# Substitutions in a minibinder against a GAF domain-containing protein

A phenylalanine projects from a helix near the start of the target, a GAF domain-containing protein from Actinomycetes. Around it lie small, mostly nonpolar side chains, flanked by acidic ones. A 63-residue minibinder lays two helices across this surface.

Target sequence: MTTRREQRLAQTFVTLSDTLVDDFDVLDFLTLLAERATTLLEVTAAGVILSDQRGGWHPTAASTEDAHLLQLLATQTHEGPCQDSITTSAPVTSSDLSTEHARWPTFSEAAVSAGFHTAAAVPMRLRRQTIGALTLLDTTPAAVDTNGVQLGQALADQATVGLLHHRALRREETLSEQLQATLHHRVVIEQAKGILAEAGNLTMQQAFQLLREHARVHDRHLTDLANSLTNRTTQPADLLTARPDPTPHNQE

Starting binder: DEKERKLKRNRRTLRVLERFLKHWERELKDTDDDKMRKFYSFFVRIYRIAIKKVERKIKELKE

The two are predicted to dock like this:
């Protein structure tokens, strides 16, 4: 008989695999994965960092803007659970970030100021190399136990396999080319978020949610929509004046 | 019509899950590390459960 935990993980894999049908947007997939990680693990926030294959590491997806900004700080300062997990190619946990000043002085201070007390990071591994990390954050101390780390590692490995699947769909692309393109597309998404936030007087989180919802409703790749806003072939007003669900029953 | 769209979507999801299962089965076969063998076996088990869930949904939609 399968356990309830195994059933929940299998259902999560069904959900994530549904997003991988046909041609899919890698950044939208990684964002969904981070969001599902928070639900499955009952943590406040999650995020994904990817390698640029040149010694640098960059945030690519997060369930919240706070997690995104904290990951950005971590990669700029070269410290934190993600950095340590990448370096050791192993899970790294802290049950209380308020006690981690000696280990991560800048990261722990910023994380605690943002209200986070638990951090865990697990590597995204491909054979002999680490290509990224999944970070888990919670406002409660000791929120990620051994079972949580195991589930987190399963999700990080799913993210890795999702990237391999995407590369196979886009024939003749090396891993380095895929990661570089993904990081470039993240920059474009950040620019699009800024355009929407300014035009609509939105927070960056609201702008990102609007961008993703519009892309999903209109069956567009998140990155393609972001590009169209930055090159002005789509106007912010098209997204800011929300449209009804495009199902046949709701469109007239 | 909606039943037809749901069947098509679930069949495509099944193909993705089967591709991932084959990936993990290959990794399991190729590893000589006991720790990694247990890890890959876990993934194979989870993907088989996920496949059964989608197969059941497809069968229900045909009814």
């Amino acid at each position: 008989m399968t356990t309830r935990r195994e059933q929940r993980l299998a259902q999560t894999f069904v959900t994530l695999s549904d997003t991988l049908v046909d041609d899919f947007d890698v950044l939208d997939f990684l964002t969904l994965l981070a969001e599902r990680a928070t639900t499955l693990l009952e943590v406040t926030a999650a995020g994904v960092i990817l390698s640029d294959q040149r010694g640098g590491w960059h945030p690519t997806a997060a369930s919240t803007e706070d997690a995104h900004l904290l990951q950005l700080l971590a990669t700029q300062t070269h410290e934190g659970p993600c950095q340590d997990s990448i370096t050791t190619s192993a899970p790294v946990t802290s049950s209380d970030l308020s006690t981690e000043h000696a280990r991560w002085p800048t990261f722990s201070e910023a994380a605690v100021s943002a209200g986070f007390h638990t951090a865990a990071a697990v590597p995204m591994r491909l054979r002999r190399q680490t290509i990224g990390a999944l970070t888990l954050l919670d406002t409660t101390p000791a929120a990620v136990d051994t079972n949580g780390v195991q589930l987190g590692q399963a999700l990080a490995d799913q993210a890795t396999v999702g990237l391999l699947h995407h590369r196979a769909l886009r024939r003749e692309e090396t891993l380095s080319e895929q990661l570089q393109a993904t990081l470039h597309h993240r920059v474009v998404i950040e620019q699009a978020k800024g355009i929407l936030a300014e035009a609509g007087n939105l927070t960056m989180q609201q702008a990102f949610q609007l961008l993703r919802e519009h892309a999903r409703v209109h069956d567009r790749h998140l990155t393609d929509l972001a590009n169209s806003l930055t090159n002005r072939t789509t106007q912010p007003a098209d997204l800011l004046t929300a449209r009804p669900d495009p199902t046949p029953h709701n469109q007239e | 019509d909606e039943k037809e769209r749901k069947l098509k979507r679930n069949r495509r999801t099944l193909r993705v899950l089967e591709r991932f299962l084959k990936h993990w089965e290959r990794e399991l076969k190729d590893t000589d590390d006991d720790k990694m063998r247990k890890f890959y076996s876990f993934f194979v088990r989870i993907y088989r459960i996920a496949i059964k869930k989608v197969e059941r949904k497809i069968k229900e939609l045909k009814e």

All structures and outcomes here are computed, and none comes from a binding measurement. Each variant is compared with the reference, the best design up to that point.

## V16Y

V16, on the binder's first helix, rests against target S17, L20 and V21. Summary for V16Y: a predicted setback.

Tyrosine hydrogen-bonds to target H165 but gives up V21, and binder H23 loses touch with target V161. The new bond apparently cannot make up for the snug fit of a small side chain.

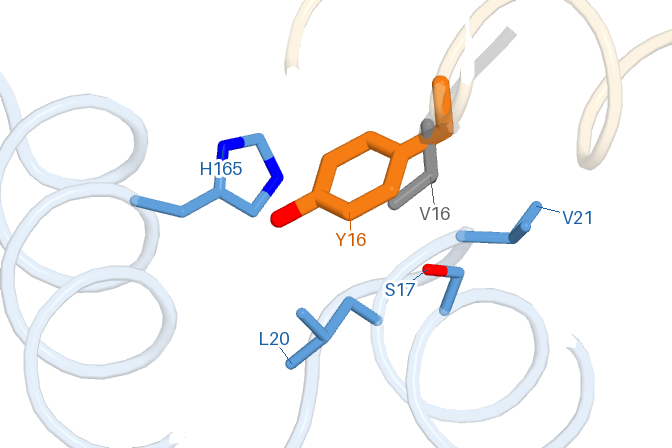
V16Y beside target S17, L20, V21 and H165, with the old side chain gray, the new one orange and target residues blue. Dashes in these pictures mark polar contacts in a single prediction; only those that persist from model to model count as bonds in the text.

## F20N

One turn along, binder F20 lies against target L20, V161 and H165. The predicted binding outcome for F20N is a loss.

Asparagine only grazes target S17, Q158 and V161, and binder V16 parts from target L20. A short polar side chain probably leaves this hydrophobic patch poorly covered.

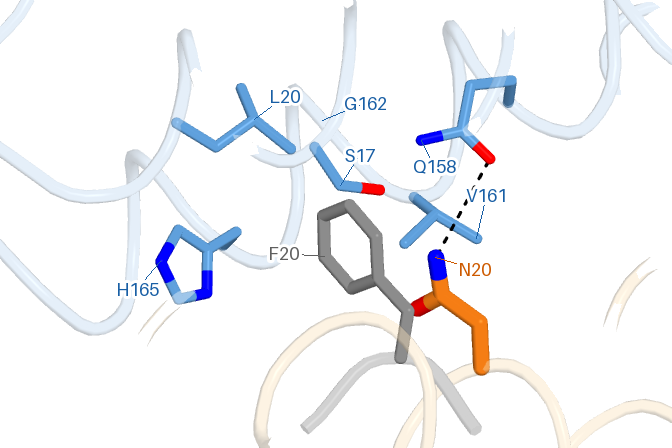
F20N with target S17, L20, Q158, V161 and H165.

## I49Y

I49, on the binder's second helix, touches target T2 and A10. With I49Y, predicted binding suffers.

The variant cannot be placed reliably on the target, so its contacts offer no explanation. The ring may simply be too bulky here.

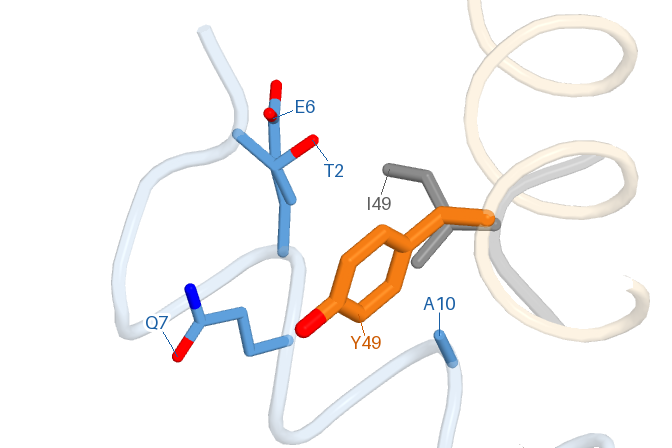
I49Y with target T2, E6, Q7 and A10.

## I46F

Binder I46, also on the second helix, nestles among target E6, L9, A10 and F13. I46F is expected to yield a much looser binder.

No dependable bound arrangement emerges. A plausible inference is that this enclosed spot has no room for an aromatic ring.

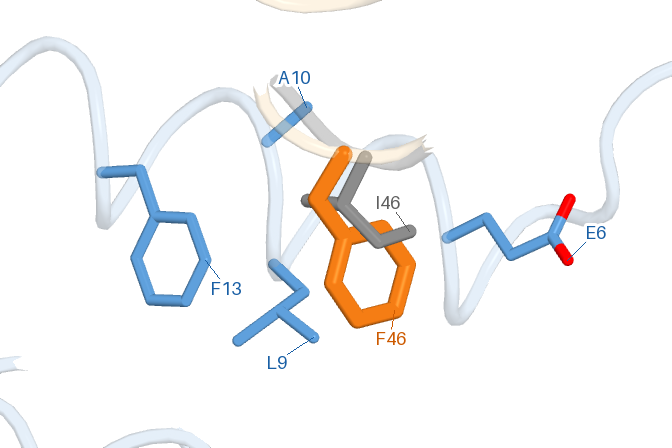
I46F laid onto the earlier design's pose, with target E6, L9, A10 and F13.

## T13I

On the first helix, binder T13 touches target S17 and D18 and hydrogen-bonds to D18. Taken alone, T13I may well bind more tightly than the reference, according to the prediction.

Isoleucine gives up the hydrogen bond and lies against target D18 and V21, while binder R9 also reaches V21. Covering that valine seems worth more than a polar bond that water can replace. This variant becomes the reference.

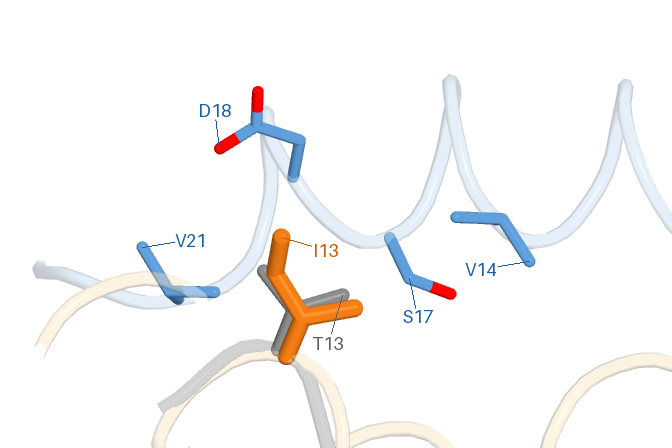
T13I with target V14, S17, D18 and V21.

## L17Q

Binder L17, a turn further on, contacts target S17. The computed outcome of L17Q for engagement of the target is a loss.

Glutamine still touches that serine, and binder K53 gains contact with target V14, so the contacts do not explain the drop. Partly burying an amide without a bonding partner may be the cost.

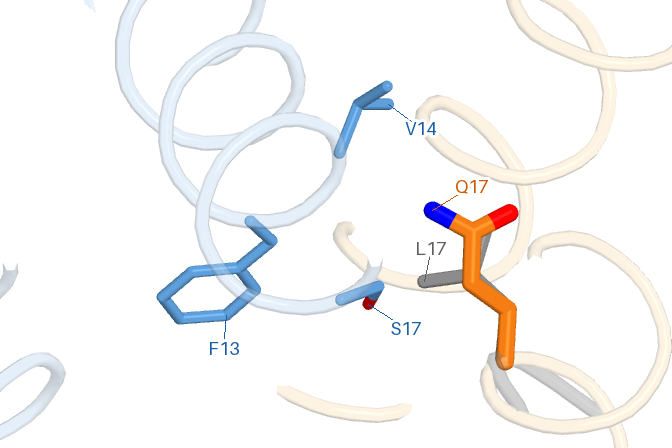
L17Q with target F13, V14 and S17.

## F43M

F43, on the binder's second helix, meets target F13, A154 and D157. Summary for F43M: a large predicted improvement.

Methionine keeps target F13 and A154 but leaves D157, and binder F42 picks up target Q150. The flexible chain probably fits the nonpolar space better than a rigid ring, without crowding the aspartate. F43M joins T13I in the reference.

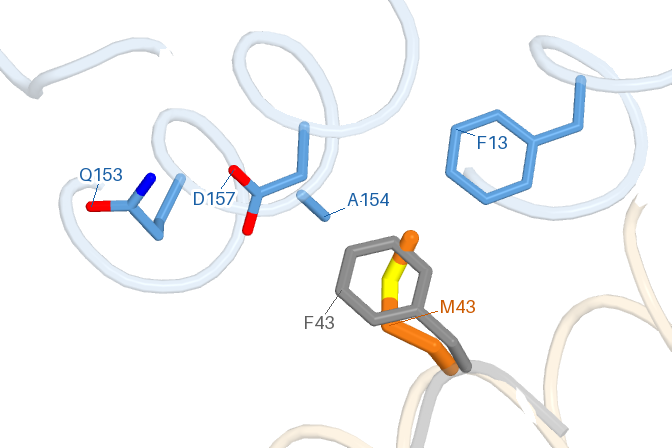
F43M with target F13, Q153, A154 and D157.

## R45T

Binder R45, on the second helix, forms a salt bridge with target E6. The modelled binding outcome for R45T is a wash.

Threonine makes no lasting contact with the target. The bridge evidently adds little, as is common for charge pairs exposed to water. The reference keeps arginine.

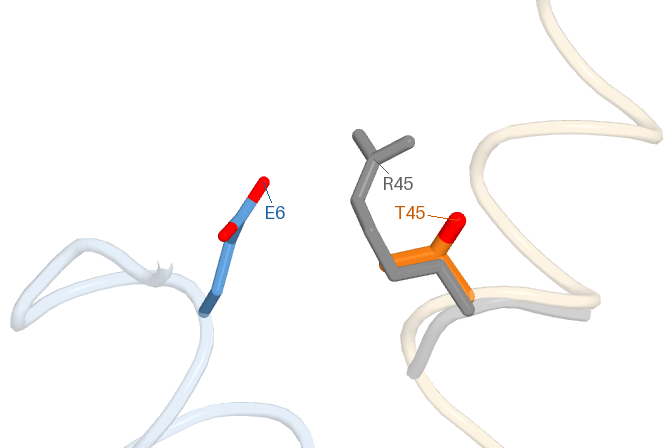
R45T with target E6.

## F39Y

Earlier in that helix, binder F39 lies against target Q153, A154 and D157. With F39Y, predicted binding improves.

The ring stays on target Q153 and D157, though no longer on A154, and its new hydroxyl can account for a hydrogen bond to D157. The gain likely comes from giving the carboxylate a partner while keeping the aromatic contact. F39Y is carried into the reference.

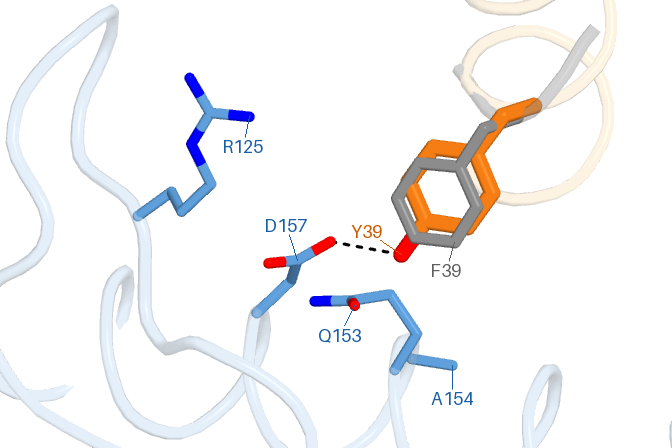
F39Y with target R125, Q153, A154 and D157.

## I46T

Binder I46 still contacts target E6, L9, A10 and F13. I46T is expected to yield a binder about equivalent to the reference.

Threonine keeps all but E6, which binder F42 now touches. Binder R45 loses its hydrogen bond to the backbone of target M1 and its close fit against E6, and binder I13 slips off target V21. A compact branched side chain seems sufficient, even a somewhat polar one. Isoleucine stays.

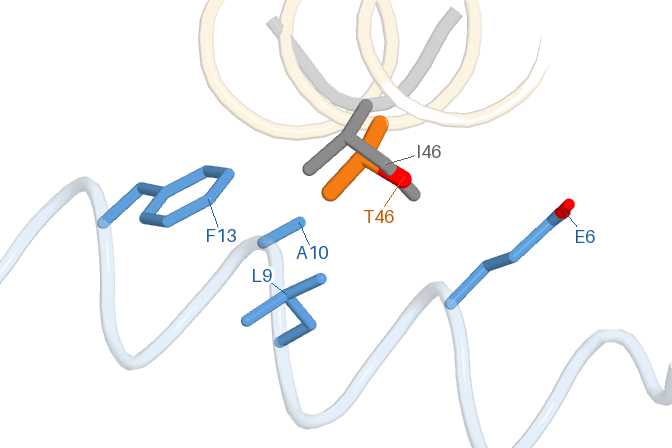
I46T with target E6, L9, A10 and F13.

## I46R

This substitution replaces the same isoleucine, set among target E6, L9, A10 and F13. The prediction is that I46R may well bind far less tightly than the reference.

Its position on the target is uncertain. Although target E6 offers an opposite charge, arginine is probably too long for the space and costly to bury. Together with I46F and I46T, this points to a size limit.

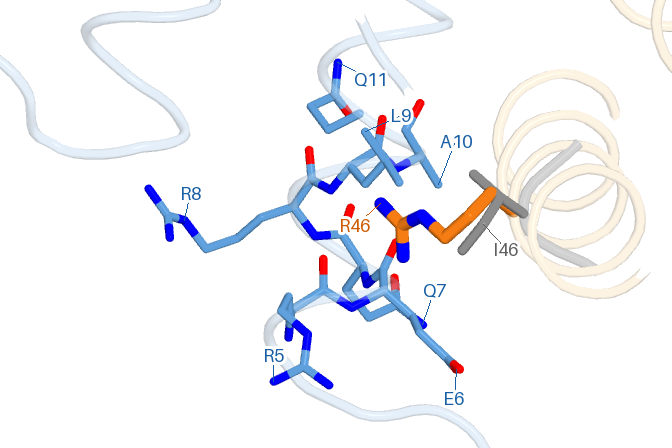
I46R laid onto the earlier design's pose, with nearby target residues including E6, L9 and A10.

## I49Q

Binder I49 sits against target T2 and A10. For engagement of the target, I49Q brings no appreciable predicted change.

Glutamine keeps target T2, leaves A10 and hydrogen-bonds to E6 and Q7. Binder F42 gains E6, while binder R45 loses its bond to target M1 and its snug contact with E6. The gains and losses appear to cancel, and the reference stands.

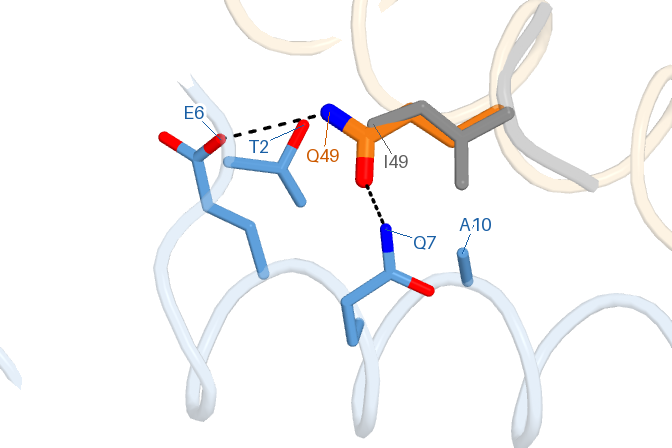
I49Q with target T2, E6, Q7 and A10.

## R19K

In the reference, binder R19 on the first helix only brushes target H165. Summary for R19K: a neutral change in predicted binding.

Lysine hydrogen-bonds to that histidine, but a bond from a flexible, peripheral side chain is probably worth little. The substitution is not kept.

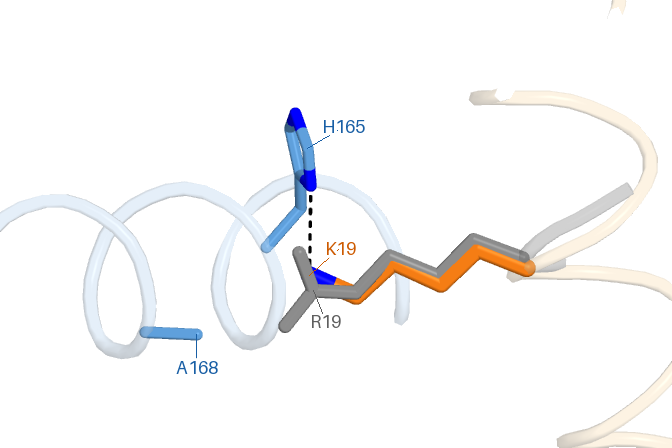
R19K with target H165 and A168.

## R5L

R5, near the start of the binder's first helix, has no persistent contact with the target. The computed binding outcome for R5L is essentially a tie.

Leucine finds no partner either, which suggests that the position lies outside the interface. Arginine remains.

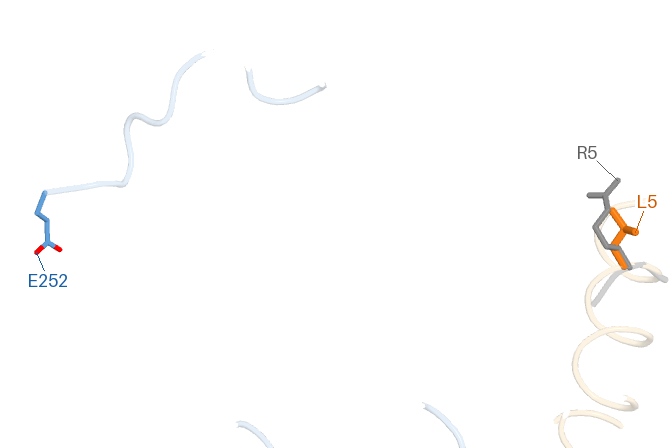
Binder R5L with target E252.

## I49V

Valine trims a carbon from binder I49, which touches target T2 and A10. With I49V, predicted binding is largely unaffected.

Both contacts survive, though binder R45 again loses its bond to target M1 and its close fit against E6. Position 49 appears to accept small or slender side chains more readily than tyrosine's ring. The reference is unchanged.

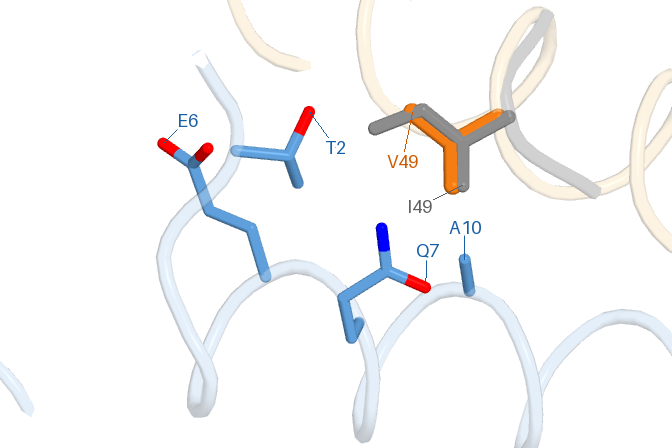
I49V with target T2, E6, Q7 and A10.

## I13Y

Binder I13 covers target D18 and V21. I13Y is expected to yield a looser binder than the reference.

Tyrosine touches target S17 and D18 and hydrogen-bonds to D18, as the original threonine does, but leaves V21. Binder R9 also loses V21, along with its salt bridge and backbone hydrogen bond to D18. The ring seems to dislodge a useful neighbor while uncovering the valine.

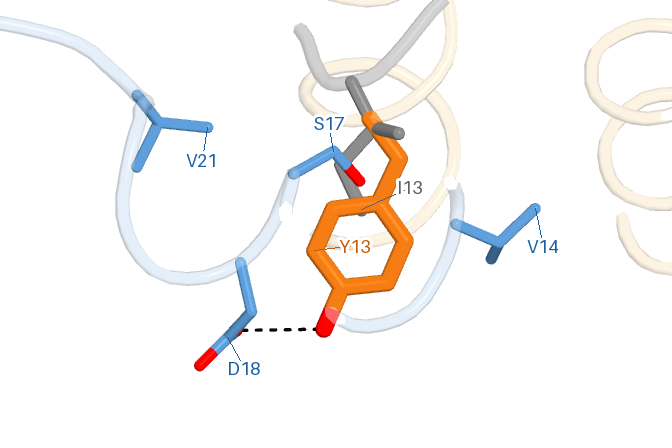
I13Y with target V14, S17, D18 and V21.

## I46V

Valine shortens binder I46 where it meets target E6, L9, A10 and F13. Going by the prediction, I46V may well bind as tightly as the reference.

All those contacts remain. Binder F42 gains target E6, while binder R45 loses its bond to target M1 and its close contact with E6. Like threonine, valine probably fills enough of the space without crowding it. It is not carried forward.

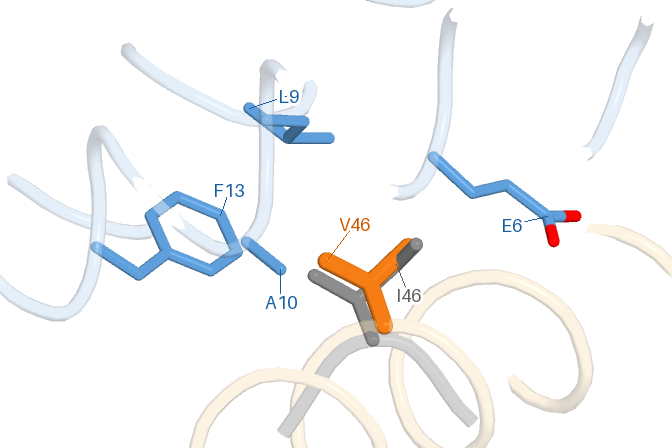
I46V with target E6, L9, A10 and F13.

## The resulting design

The best design overall is T13I+F43M+F39Y. It is predicted to bind much better than the starting design, with a confidently modelled interface.

Final binder: DEKERKLKRNRRILRVLERFLKHWERELKDTDDDKMRKYYSFMVRIYRIAIKKVERKIKELKE

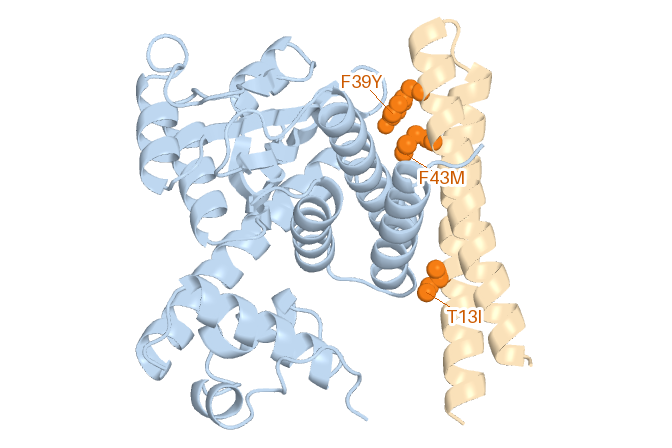
The whole final complex, with the target pale blue, the binder pale orange and side chains that differ from the start shown as orange spheres.

## What this target wants from a binder

Around target F13, the predictions favor fit over bulk. Binder position 43 does much better with flexible methionine than with phenylalanine. Position 46 suits a compact branched residue such as isoleucine, valine or threonine, and phenylalanine and arginine are best avoided there. At position 39, the predictions favor tyrosine, whose ring and hydroxyl suit target Q153 and D157.

Along the first helix, they favor hydrophobic cover for target S17, L20, V21 and V161: isoleucine at binder position 13, valine at 16, leucine at 17 and phenylalanine at 20. Tyrosine at 13 or 16 and the polar amides tried at 17 and 20 all weaken predicted binding.

Binder positions 5, 19 and 45 tolerate the changes tried, and 49 accepts valine or glutamine but disfavors tyrosine. Across the site, the predictions favor a new hydrogen bond where it comes with a well-fitting nonpolar contact, and give little reward for the bond alone.